Mutational Analysis of a Minibinder Against a GNAT Family Acetyltransferase

The target was a GNAT family acetyltransferase from Actinomyces urogenitalis.

Target sequence: MQLTMSLRREEVPRVKDALTTLRHLSRQDVAAAGSLYFRSYPLGTVADEDEAIADVLAALDGEYGEYRPDLNLVCDGVDGIVGCIMGVDSPPWPDVSDQVFIIDLFVDPRHRGQGIGRELLSAFITNTPEGRAIGLRVDSDNHPAIALYESVGFRSVASSR

Starting binder sequence: DRRRRRFRELRDDLIRFLRWLFDYYNINRYDYLGWYREGDYVIFVFRGGRRHRFKTHILRRFLRFYGISLDDFLDFLDDDELFNELMDELFRRQ

Predicted starting complex, target first:
């Protein structure tokens, strides 16, 4: 079961970024970000690494909503990208087409528990223009992710019954 | 069986997905005839020889928004009984 969660940008104060390694996801990063995506999700989420790379590129090409650089961030570690958040403006799906939308948030399994996901999410929220809503969809069984989203101010949408 | 149970769980979301997909691409759902897979594409076939091609990763992303895996989706479309049930529901007016 998919749960829709939402946050109004003005309800969260601007937070200075504590991680100095956050930067925009660029087209030069697509292969690395796609590889991280493939490694960060259960087997079967994508067919293979090439499909994960194609999916990241499709997001940057606007296939899932309007691309905005400030909504696509990576966290650099010693050995490359260790975390990524990807978002779009005005996604094509009903009921969320007027929102800024998080399409993925993934962290290298070997670097989890270090606050990388929270830092990426906080930066995404900070970069979202005032007056906009931020949306996402998450499996109702993904309790750790839901807890993270709630901790930064996301709430379940009442009409998502 | 497992496939039938899974279909019952996802049925409403499958219908929402297909209605959205056909509306978004301005496809008349009453012309729909079937689908086939060719390499990295799923192709929807319509009356008059019309086709809409989707790369599997794009289709998978769109299905994910509705909580549907591509594998489950393809399994349902390959089952004649489930396919007919889905098409009967898809063609009903609300």
């Amino acid at each position: 079961m998919q749960l829709t969660m939402s946050l109004r940008r003005e309800e969260v104060p601007r937070v200075k970024d504590a991680l100095t390694t956050l930067r925009h996801l660029s087209r030069q990063d697509v292969a690395a970000a796609g590889s991280l995506y493939f490694r960060s999700y259960p087997l079967g989420t994508v067919a293979d690494e090439d499909e994960a790379i194609a999916d990241v590129l499709a997001a940057l090409d606007g296939e899932y909503g309007e691309y905005r650089p400030d909504l696509n961030l990576v966290c650099d570690g010693v050995d490359g990208i260790v975390g990524c958040i990807m978002g779009v403006d005005s996604p094509p799906w009903p009921d969320v087409s007027d929102q800024v939308f998080i399409i993925d948030l993934f962290v290298d399994p070997r670097h989890r528990g270090q606050g990388i996901g929270r830092e990426l999410l906080s930066a995404f929220i900070t970069n979202t223009p005032e007056g906009r809503a931020i949306g996402l969809r998450v499996d109702s069984d993904n309790h750790p992710a839901i807890a993270l989203y709630e901790s930064v101010g996301f709430r379940s949408v009442a009409s998502s019954r | 069986d497992r496939r039938r149970r899974r279909f019952r769980e996802l049925r409403d979301d499958l219908i929402r997905f297909l209605r959205w997909l056909f509306d978004y691409y301005n496809i008349n759902r009453y012309d729909y005839l079937g689908w086939y897979r060719e390499g990295d594409y799923v192709i929807f076939v319509f009356r008059g020889g019309r086709r809409h091609r989707f790369k599997t990763h794009i289709l998978r992303r769109f299905l994910r928004f509705y909580g549907i895996s591509l594998d489950d989706f393809l399994d349902f479309l390959d089952d004649d009984e489930l396919f007919n049930e889905l098409m009967d529901e898809l063609f009903r007016r609300q």

All structures and binding effects described here were predicted by computation, and none was measured.

1. The first mutant combined H57K and R60S, and its modelled interaction was far weaker than that of the starting binder, which remained the working design. In the binder's second helix, His57 had rested against target Glu51, Ala54 and Asp55, while Arg60 had touched target Val46 and formed a salt bridge with Glu51. The mutant could not be placed reliably on the target. Serine cannot supply that salt bridge, a plausible cost, although the lysine may also have contributed.

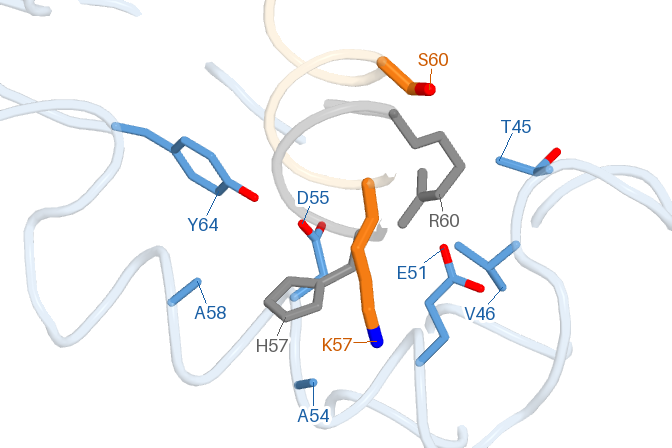
H57K and R60S near target Val46, Glu51, Ala54 and Asp55, with old side chains in gray, new ones in orange and target residues in blue. The close-ups each come from a single predicted structure, whose polar contacts are dashed; the text follows the consensus of the predictions, so the two can differ.

2. Pairing I58F with R60V had a strongly negative predicted effect. Binder Ile58, also in the second helix, had lain against target Glu63, and no dependable bound structure emerged for the mutant. Valine removed the charge facing target Glu51 and is a poor helix former, while phenylalanine may have been too bulky for its site.

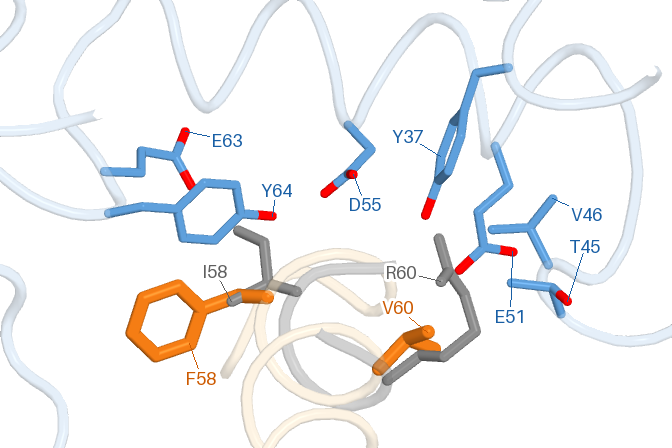
I58F and R60V with target Val46, Glu51, Glu63 and Tyr64.

3. R61M with R64K was expected to hurt binding greatly. Both second-helix arginines had formed salt bridges with target Asp104. Arg61 had also engaged the target by pairing with Asp55, lying against Tyr64 and hydrogen bonding to the Ile103 backbone, and Arg64 had hydrogen bonded to target Tyr37. The mutant's placement was uncertain. Methionine lacks the charge and lysine the branched hydrogen-bonding group of arginine, so the pair probably could not sustain this network.

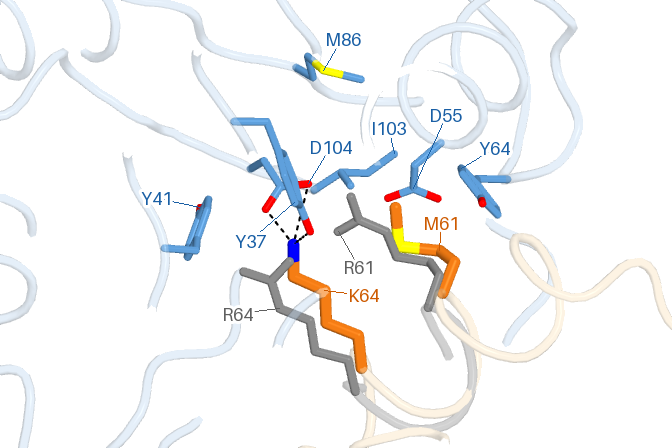
R61M and R64K with target Tyr37, Asp55, Tyr64, Ile103 and Asp104.

4. The mutant carrying H57Q and I58M was inferior to the working design by the score. Binder Gln57 still met target Glu51 but lost the histidine's contacts with Ala54 and Asp55, whereas Met58 lay against target Glu63 as isoleucine had. Reduced packing against the target helix was a likely cause, though a cost from the more flexible methionine could not be excluded.

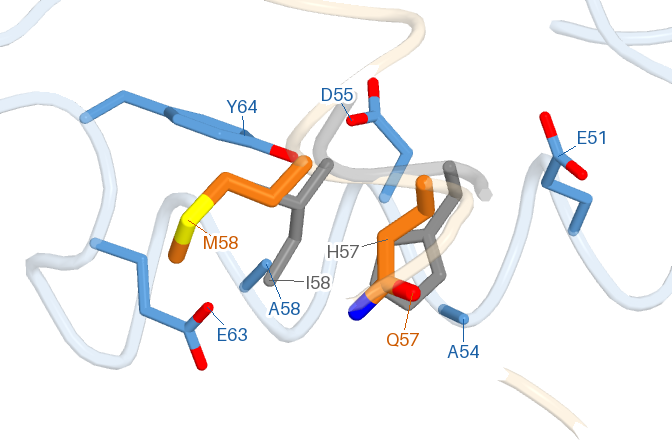
H57Q and I58M with target Glu51, Ala54, Asp55 and Glu63.

5. With R61D and F65W, the modelled interaction became much weaker. Phe65, in the binder's second helix, had nestled among target Trp93, Val96, Phe101 and Arg137, its backbone hydrogen bonded to Arg137. No convincing complex was obtained for the mutant. Aspartate at binder position 61 would face the like charges of target Asp55 and Asp104, so repulsion was a reasonable explanation, and the tryptophan's own effect remained unknown.

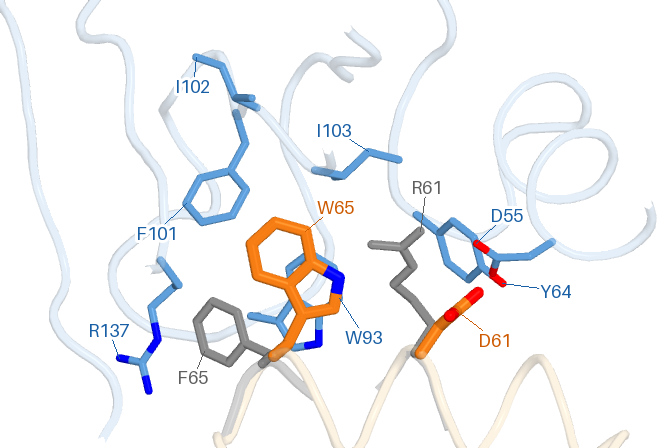
R61D and F65W, overlaid on the earlier design's pose, with target Asp55, Tyr64, Trp93, Phe101 and Arg137.

6. W20F together with H57A had a positive predicted effect, and this mutant became the working design. In the binder's first helix, Phe20 stayed against target Pro92 and Trp93 but gave up the tryptophan's contact with Pro94 and its hydrogen bond to the Pro92 backbone. Binder Ala57 retained contact with target Glu51, Ala54 and Asp55. Nearby, binder Ile58 now reached target Ala58, and Arg61 gained a hydrogen bond to target Tyr37. The small, helix-favoring alanine may have let the second helix sit more snugly, but neither mutation was tested alone.

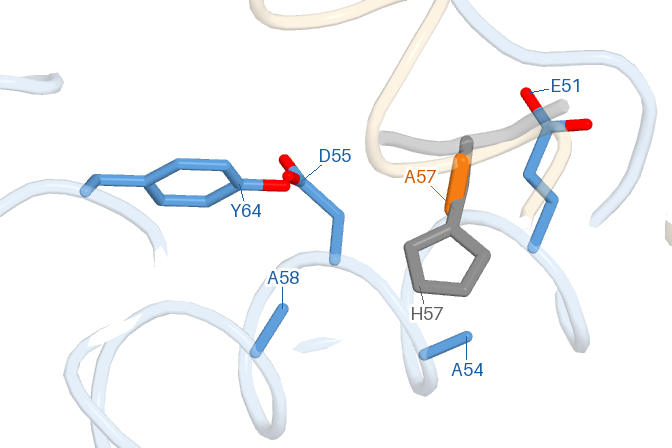
H57A with target Glu51, Ala54, Asp55 and Ala58.

7. Introducing R19A and F62Y weakened the modelled interaction. Position 19, in the binder's first helix, had no persistent target contact with either side chain. In the second helix, Phe62 had packed against target Tyr64, Pro92 and Trp93. Tyr62 kept the Tyr64 and Pro92 contacts and hydrogen bonded to the target's Glu63 backbone, but engaged Trp93 through a backbone hydrogen bond in place of packing. The new bonds may not have repaid the cost of burying a hydroxyl, and losing Arg19 could have mattered indirectly.

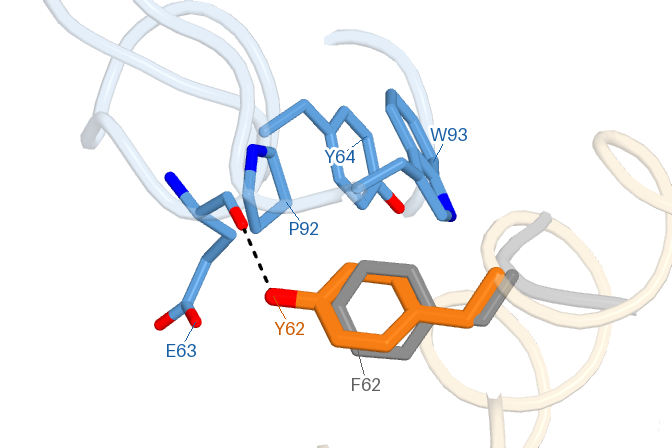
F62Y with target Glu63, Tyr64, Pro92 and Trp93.

8. The combination of F65D and R93W was far inferior by the score. Binder position 93, in a loop, made no lasting target contact before or after. Binder Asp65 formed salt bridges with target Arg137 and Arg161 and a hydrogen bond to target Trp93, yet no longer reached Val96 or Phe101. The added polar contacts apparently could not replace an aromatic ring in this largely hydrophobic pocket.

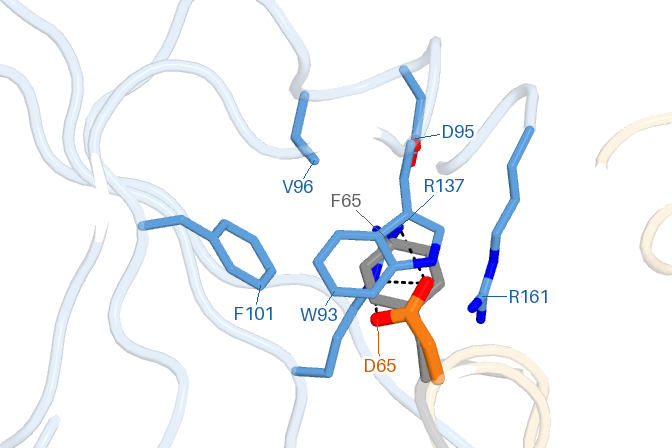
F65D with target Trp93, Val96, Phe101, Arg137 and Arg161.

9. R16D and I58V were jointly expected to help, and both were carried into the working design. Position 16, in the binder's first helix, remained peripheral, grazing target Ser160 as arginine and Arg161 as aspartate. Binder Val58 kept contact with target Glu63 and Tyr64 but not Ala58, and Lys55, in the binder's third strand, gained a salt bridge with Glu63. The smaller valine may have made room for that pairing, or aspartate may have better suited the positive charge of target Arg161. The two contributions could not be separated.

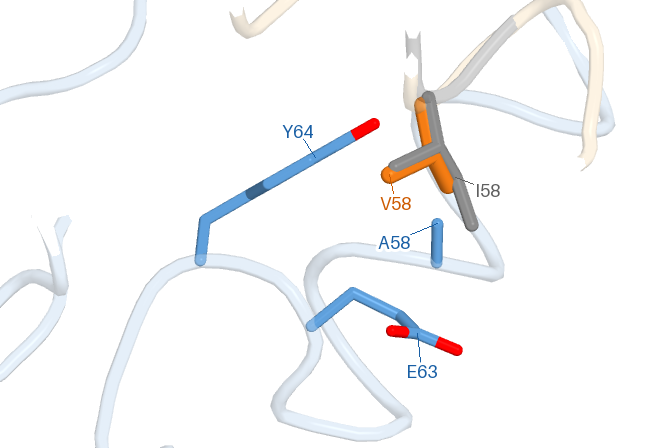
I58V with target Ala58, Glu63 and Tyr64.

10. For V58I with F62Y, the predicted effect was large and negative. Binder Ile58 regained target Ala58, and Tyr62 hydrogen bonded to the target's Glu63 backbone while still packing against Tyr64, Pro92 and Trp93. However, binder Lys55 lost its salt bridge, and binder Tyr24 parted from target Pro92. These losses elsewhere may have outweighed the local gains. Both Tyr62 mutants had fared poorly, with or without Trp93 packing, which suggested that the hydroxyl itself was unhelpful.

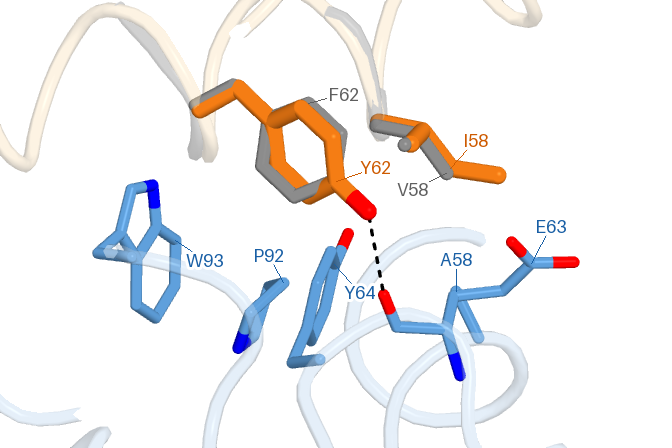
V58I and F62Y with target Ala58, Glu63, Tyr64, Pro92 and Trp93.

11. R61L and F65Q left the modelled interaction far weaker, with no trustworthy bound arrangement. Leucine could not reproduce the bonds from binder Arg61 to target Tyr37, Asp55, Ile103 and Asp104, and glutamine offered a polar amide where Phe65 had met target Trp93, Val96 and Phe101. Either mismatch might have been sufficient.

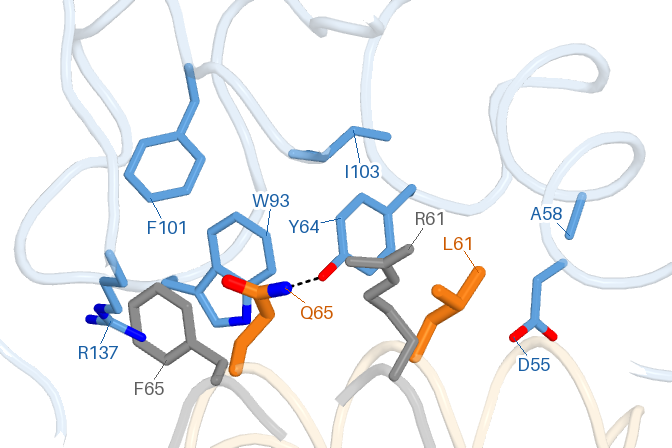
R61L and F65Q with target Asp55, Tyr64, Trp93, Phe101 and Ile103.

12. A mutant bearing R60Y and F65I was greatly inferior by the score. Its binding geometry could not be established, so only the former contacts offered guidance. Tyrosine removed the charge that had paired with target Glu51. Isoleucine, although hydrophobic, lacks the flat ring that had fitted against target Trp93 and Phe101, so shape may also have mattered.

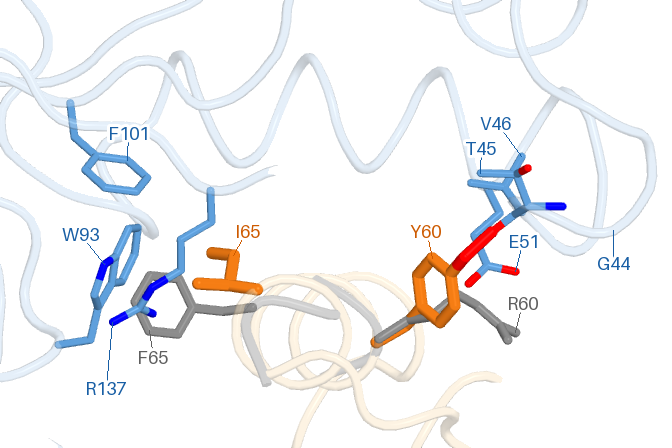
R60Y and F65I with target Glu51, Trp93, Phe101 and Arg137.

13. D16W with Y66T was expected to hurt severely. Binder Trp16 only brushed target Trp93 and Pro94. In the second helix, Tyr66 had leaned on target Trp93, whereas Thr66 merely grazed target Arg161. New hydrogen bonds linked binder Tyr24 and Tyr25 to target Glu63, and binder Thr56 to target Glu51, but Lys55 lost its salt bridge and Phe65 lost target Val96 and Phe101. The pattern suggested that the binder had shifted, drawing Phe65 partly out of its pocket.

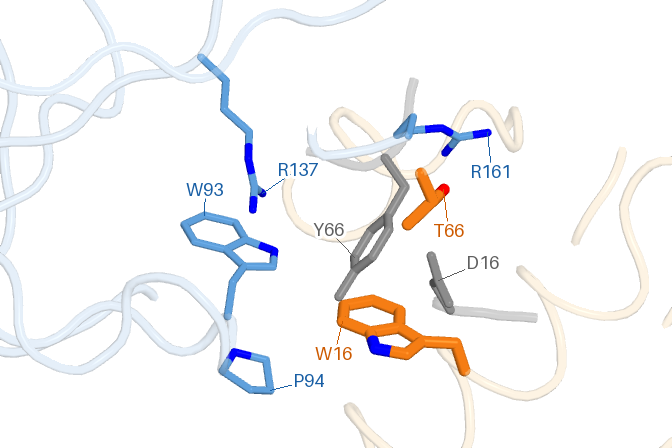
D16W and Y66T with target Trp93, Pro94 and Arg161.

14. The predicted effect of T56D and R60Y was strongly negative. In the binder's second helix, Thr56 had scarcely reached target Glu51, and Asp56 brought a like charge close to it. Tyr60 lay against target Ala47 and Glu51 without replacing the arginine's salt bridge. The backbone of binder Ala57 gained a hydrogen bond to Glu51, but Lys55 separated from target Glu63. Exchanging attraction for repulsion beside Glu51 probably accounted for much of the decline.

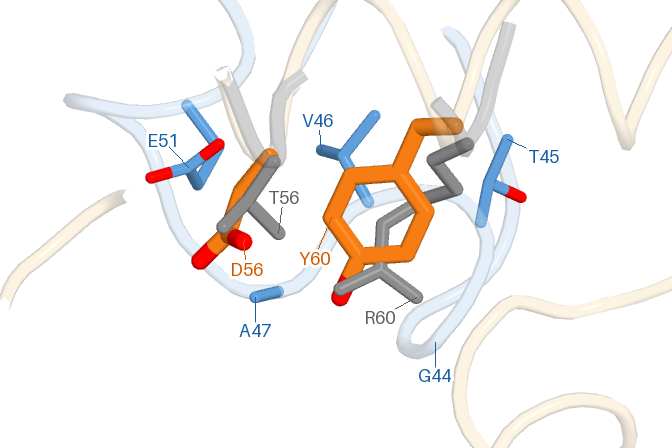
T56D and R60Y with target Val46, Ala47 and Glu51.

15. A57Y and F65N made the modelled interaction much weaker. Binder Tyr57 added target Glu51 to its contacts with Ala54 and Asp55. Asn65 hydrogen bonded to target Arg137 and still touched Trp93, but lost Val96 and Phe101. Although binder Asp16 settled against target Arg161, binder Lys55 and Val58 lost their contacts with target Glu63, and Arg60 no longer packed against Glu51. The tyrosine may have displaced the helix while asparagine left the pocket underfilled.

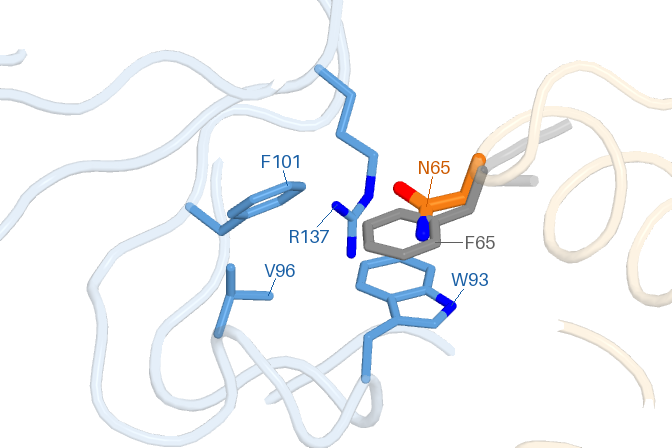
F65N with target Trp93, Val96, Phe101 and Arg137.

The best design overall was mutant 9, which carried R16D, W20F, H57A and I58V. It was far superior to the starting binder by the score, and its interface was predicted with confidence.

Final binder sequence: DRRRRRFRELRDDLIDFLRFLFDYYNINRYDYLGWYREGDYVIFVFRGGRRHRFKTAVLRRFLRFYGISLDDFLDFLDDDELFNELMDELFRRQ

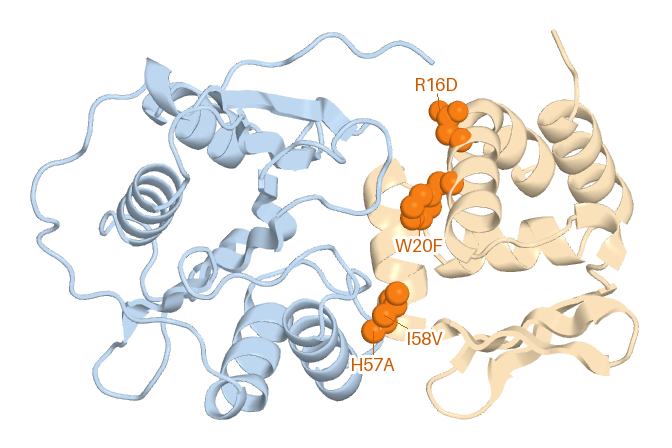
The final complex, with the target in pale blue, the binder in pale orange and the side chains that differ from the start as orange spheres.

Taken together, the predictions favored a binder whose second helix presented positive charges to the target's acidic residues and aromatic rings to the region around target Trp93. The charged side relied on binder Arg60 facing target Glu51, Arg61 facing Asp55 and Asp104, and Arg64 facing Asp104 and Tyr37, with Lys55 reaching target Glu63 from the preceding strand. On the aromatic side, binder Phe65 occupied the pocket of target Trp93, Val96, Phe101 and Arg137, while binder Phe20, Tyr24, Phe62 and Tyr66 covered the target loop bearing Pro92 and Trp93. Small side chains were favored at binder positions 57 and 58, namely alanine and valine.

The predictions disfavored mutants that replaced the interface arginines, placed acidic residues at binder positions 56 or 61, enlarged 57 or 58, added a hydroxyl at 62, shortened Tyr66 or exchanged Phe65 for any residue tried. Because mutations always came in pairs, each positional preference remained an inference. New hydrogen bonds or salt bridges did not improve predicted binding in any mutant where Phe65 lost its hydrophobic packing.